# A minibinder against a YdaS family helix-turn-helix protein

The surface covered by the binder is largely helical, with hydrophobic side chains set among polar and charged ones, and it extends into neighbouring loops. It belongs to a YdaS family helix-turn-helix protein from Agrobacterium vitis, and the sequence used may represent one domain of that protein.

Target sequence: MVLKKPGTYPLSQGFRDAVEKCGSATALANRIGVTQQLLSLVSRGQQRISGELAIKISVETGVSLTALIPDRFEKPANREKTCVQKPPKRRA

Starting binder, 68 residues: MSKKAIIKILERILPSLEKIIKSLVRANPGAAFDKNSPASRILRILLPSFIDIGQFRGYLEDELENEQ

Predicted structure:
């Protein structure tokens, strides 16, 4: 597999679990009434899972909202207002 | 009320609120995401609140750690 640019939005384990429960991202998209393109963008890290999308997935698959969008529940300003005040970019 | 007591309350609220959100969507499968429906208006209140409560719990846990 050619290296894809790492997405801005790391894929959550909850999303992986939800896709597996449905069999594929296409099957999940069909079940919750969203486009396959949207879930493809999410799978590639190019699209953040919105709260609305997370709820639709959670209702259909039983995967918790916390597992689907864990970035919304951790760190947003926990340590130093935004946590990103420290340069997280790994200053090489 | 102490930060520890608040955290315990939030830990009880979060699962219940998630269940309420899912029940709302399940009872209103199309309407919950229609921008004009009553269910959608309720959901727009509940989901951000659920996220804020979760973040606030995390913030309080951090505050307790820093106080020690």

All structures are computed, and every statement about binding is a prediction drawn from a modelled interface rather than a measurement.

In the starting model, helix 1 of the binder lies against target I55, S58, V59, S64 and L65. The following loop rests on target E52, I55 and K56, and helix 2 runs from target G51 and I55 past L65 to R72 and F73. Each design makes one substitution in the parent, meaning the best design so far.

## Helix 1 and the edge of the site

V25M lengthens a helix 1 side chain that sits against target I55 and V59. The substitution is a predicted loss for binding, and the parent stays. The variant cannot be placed reliably on the target, so its contacts are unknown. The space around the compact valine may be too small for methionine.

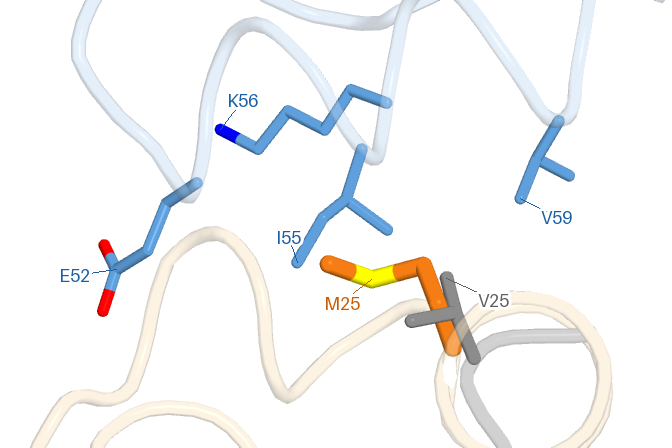
V25M near target E52, I55, K56 and V59, with the old side chain in gray, the new one in orange and target residues in blue. Dashes in these pictures mark polar contacts in a single prediction; the description keeps to bonds found in a majority of the models.

E18F replaces a helix 1 glutamate that lies against target S64 and L65 and hydrogen bonds to the L65 backbone. With E18F, the modelled hold on the target loosens sharply, and the design is set aside. No dependable binding geometry emerges. Phenylalanine cannot accept the backbone hydrogen bond, which plausibly costs more than its ring could add beside L65.

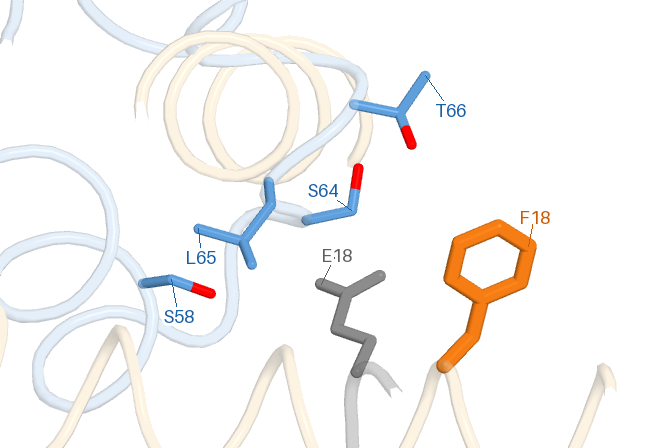
E18F, laid onto the parent's pose, with target S58, S64, L65 and T66.

Y59E puts a negative charge on helix 2, where the binder's tyrosine has no consistent contact with the target. It seems not to matter for predicted binding and is not kept. The glutamate reaches target K75, while binder I51 loses its contact with target F73, and these changes may offset each other.

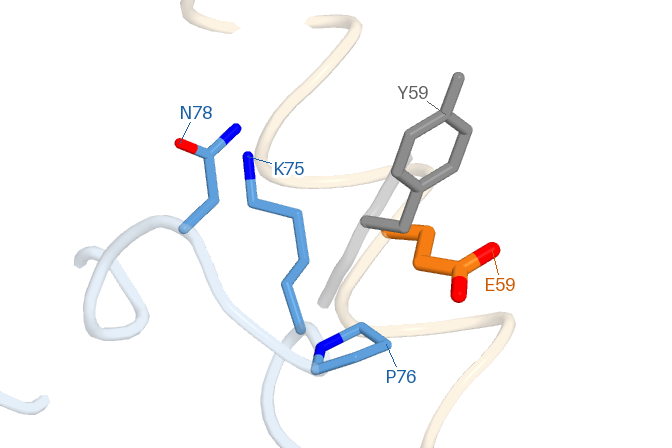
Y59E with target K75, P76 and N78.

## The connecting loop and its flanking helices

F33N changes the binder's loop phenylalanine, which rests on target E52, I55 and K56. Introducing it is expected to lower binding, so the parent is retained. The variant's position on the target is uncertain. A small polar amide probably cannot cover I55 and the carbon portions of its charged neighbours as the ring does.

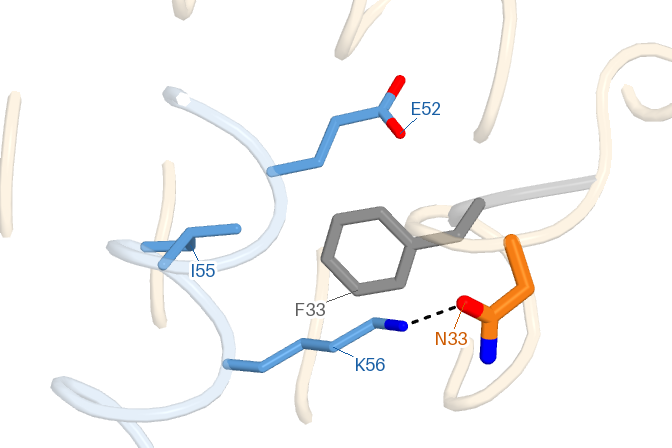
F33N with target E52, I55 and K56.

Y59R places a positive charge at the helix 2 tyrosine that has no regular partner on the target. In the model, this interface binds about as well as the parent's, and tyrosine stays. Arginine finds no lasting contact either. The similar results with opposite charges suggest that this position contributes little.

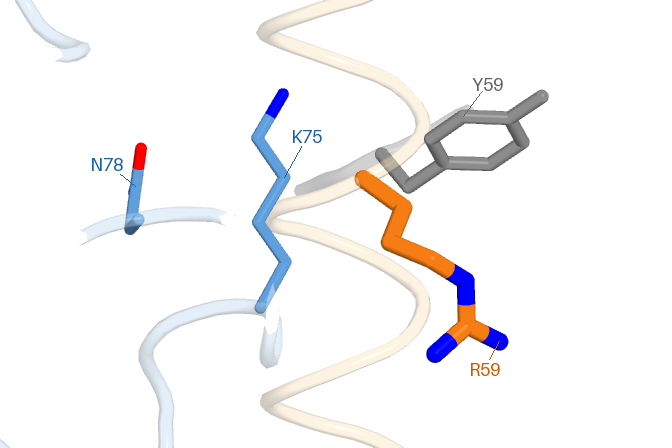
Y59R with target K75 and N78.

F33M swaps the loop ring lying on target E52, I55 and K56 for a flexible hydrophobic chain. With F33M in place, the target is predicted to be engaged far worse than by the parent, and the substitution is dropped. The model gives no trustworthy arrangement. Hydrophobicity alone appears insufficient here, although the contacts do not explain why methionine fares worse than asparagine.

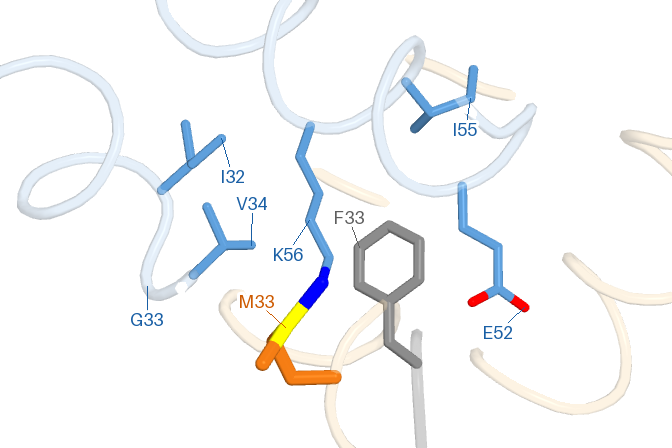
F33M with target I32, G33, V34, E52, I55 and K56.

F33Y keeps the ring that meets target E52, I55 and K56 and adds a hydroxyl. It is a computed loss for binding, so phenylalanine remains. The variant has no well-defined placement. The hydroxyl may be crowded or buried without a partner, and the three replacements together suggest a preference for a flat, fully nonpolar ring.

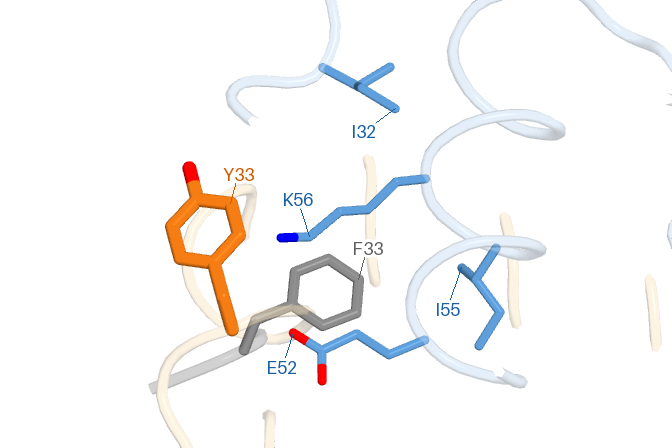
F33Y, laid onto the parent's pose, with target I32, E52, I55 and K56.

V25F brings an aromatic ring to the helix 1 position that touches target I55 and V59. The predicted hold on the target loosens greatly, and valine is kept. New contacts cannot be assigned with confidence. Since the rigid ring costs more than flexible methionine, limited room is a likely explanation.

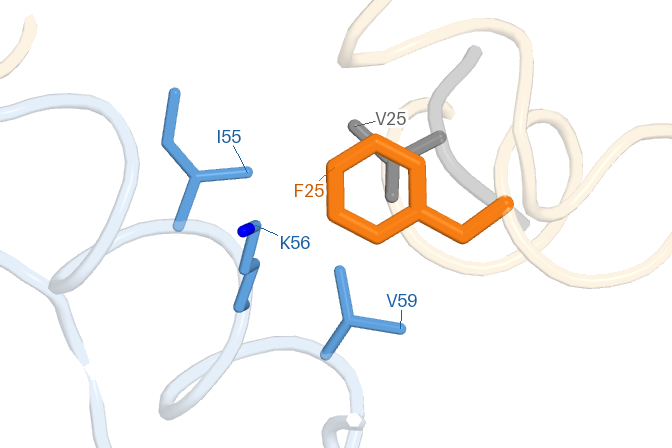
V25F with target I55, K56 and V59.

## Contacts from target S58 to F73

K22H replaces a helix 1 lysine that hydrogen bonds to target S58 and lies against S58 and V59. It seems to help predicted binding, and this design becomes the parent. Histidine preserves those interactions, while binder V25 and L43 lose contact with target I55 and binder Q55 stops packing against target R72. The contacts do not account for the gain, though a less flexible side chain might make the same hydrogen bond at a lower entropic cost.

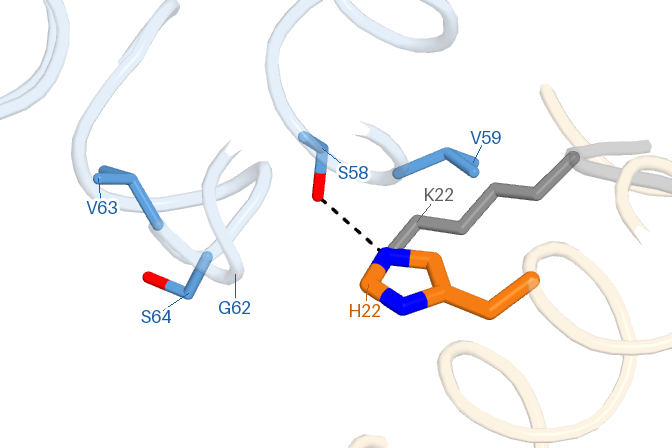
K22H with target S58, V59, G62, V63 and S64.

I51V removes one carbon from a helix 2 residue that, in this parent, touches target R72 and F73. Introducing it is predicted to lower binding, and isoleucine stays. Valine still reaches both residues, so the difference may lie in how fully it fills the space against them.

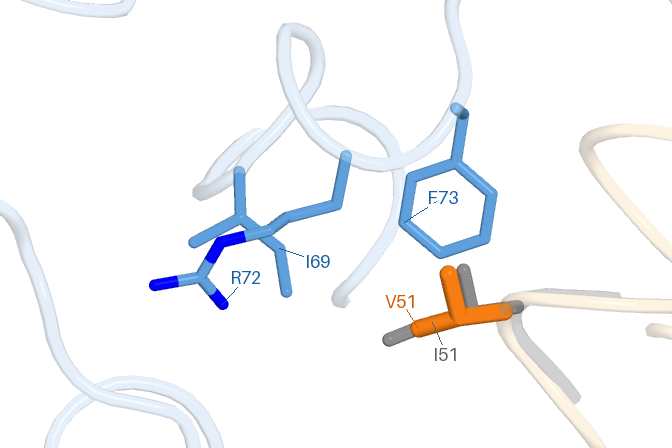
I51V with target I69, R72 and F73.

D62E extends an acidic helix 2 side chain that has no persistent contact with the target. The modelled interface binds much as before, and the parent is unchanged. Glutamate also lacks a regular partner, which probably explains why the extra length has little effect.

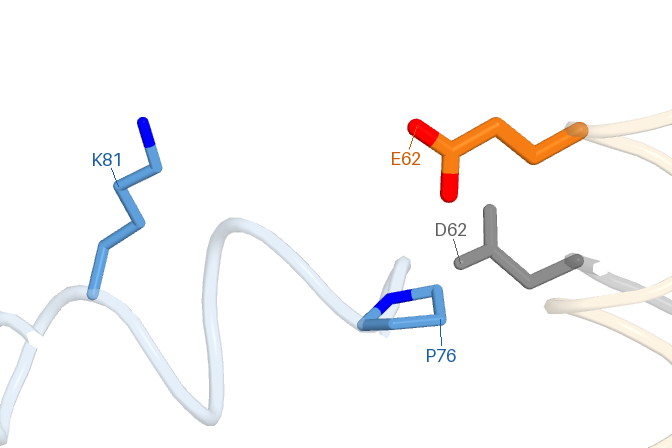
D62E with target P76 and K81.

L47F enlarges a helix 2 leucine seated against target G51 and I55. With L47F in place, the target is predicted to be engaged better than by the parent, and the substitution is carried forward with K22H. The ring keeps the leucine's contacts and extends to target L65 and I69. Binder L43 regains contact with target I55 as binder I21 loses it. The lack of a side chain on target G51 probably leaves room for the ring to span more hydrophobic surface.

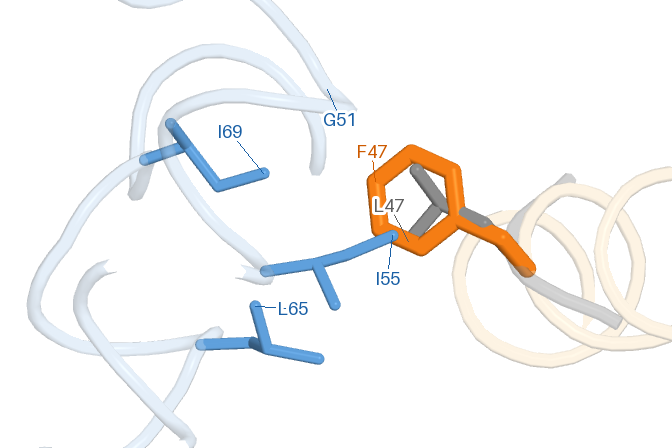
L47F with target G51, I55, L65 and I69.

H22N exchanges the binder histidine, which hydrogen bonds to target S58 and touches S58 and V59, for a smaller amide. It is a large predicted loss for binding and is not adopted. The model does not settle on a reliable complex. Asparagine can form hydrogen bonds, but it may lack the reach and packing surface that both lysine and histidine supply.

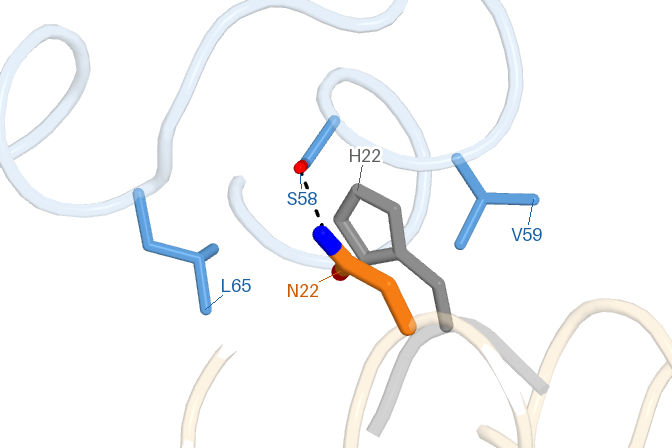
H22N with target S58, V59 and L65.

## The target loops around K75 and S64

G58A adds a methyl group to helix 2, where the binder's glycine makes no sustained contact with the target. With G58A, the computed hold on the target tightens, and this design becomes the parent. The alanine rests against target K75. That contact may contribute, as may alanine's stronger tendency to form a helix.

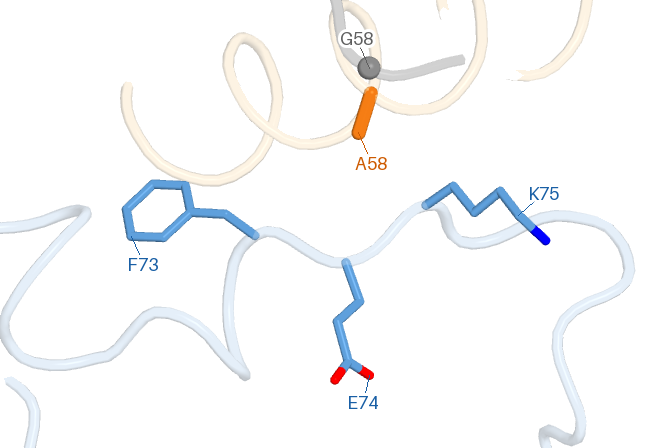
G58A with target F73, E74 and K75.

D62E is now made in the parent carrying A58, where binder D62 touches target K75 and forms a salt bridge with it. The substitution seems to hurt predicted binding severely, so aspartate stays. Glutamate has no stable contact with the target, and the binder shifts position. The longer side chain probably does not fit the geometry of the salt bridge. The same substitution was neutral when that bridge was absent, which suggests that tolerance at a position depends on the rest of the design.

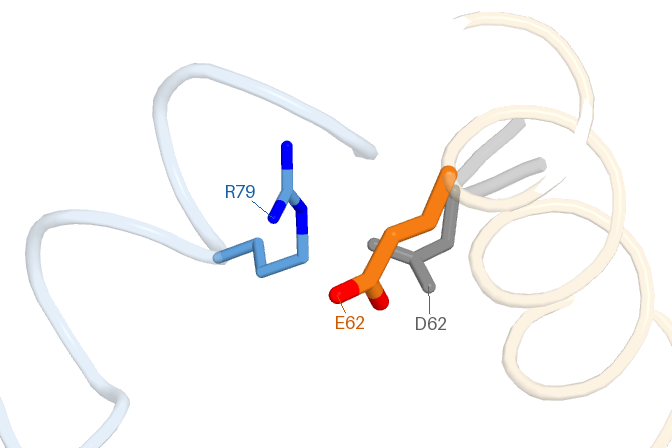
D62E with target R79, the parent binder laid onto the variant's pose.

E18K reverses the charge of the helix 1 glutamate, which here hydrogen bonds to target S58 and the L65 backbone and lies against S64 and L65. Introducing it is expected to lower binding greatly, and the parent is retained. No credible placement is found. Lysine, like phenylalanine, cannot accept hydrogen bonds through its side chain, so both results point to a need for an acceptor.

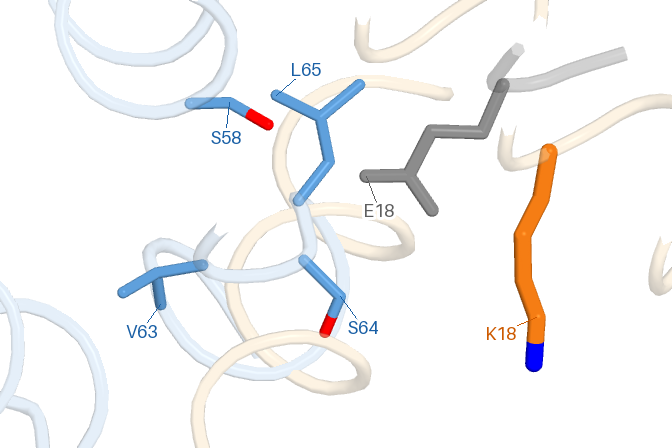
E18K, laid onto the parent's pose, with target S58, V63, S64 and L65.

## The interface as a whole

The best design combines K22H, L47F and G58A. It is predicted to bind far better than the starting binder, and its interface is modelled with confidence.

Final sequence: MSKKAIIKILERILPSLEKIIHSLVRANPGAAFDKNSPASRILRILFPSFIDIGQFRAYLEDELENEQ

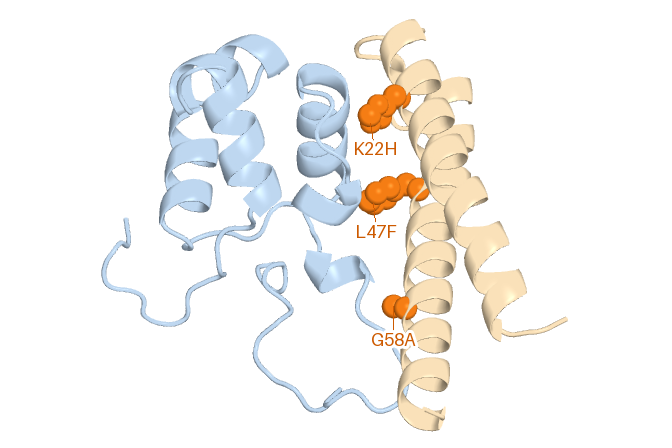
The final complex, with the target in pale blue, the binder in pale orange and the side chains that differ from the start as orange spheres.

The predictions favor closely fitted nonpolar side chains over the target's hydrophobic surface. Binder position 47 does better with phenylalanine against target G51, I55 and L65, position 33 with phenylalanine against target E52, I55 and K56, position 25 with compact valine beside target V59, and position 51 with isoleucine against target F73. Binder L43 and F50 add to this packing, although neither is varied.

Around that surface, the predictions favor polar groups with suitable reach. Binder E18 hydrogen bonds to target S58 and the L65 backbone, and binder H22 also bonds to S58. Target K75 is met by alanine at binder position 58 and a salt bridge from aspartate at 62. Binder R26 and Q55, both untested, hydrogen bond to the backbones of target V59 and R72, respectively, while binder position 59 tolerates either charge in the starting design.

On the binder, the predictions argue against added bulk at 25, loss of the acceptor at 18, asparagine at 22, a shorter side chain at 51, any of the tested replacements for F33, and a longer acid at 62 once its salt bridge has formed.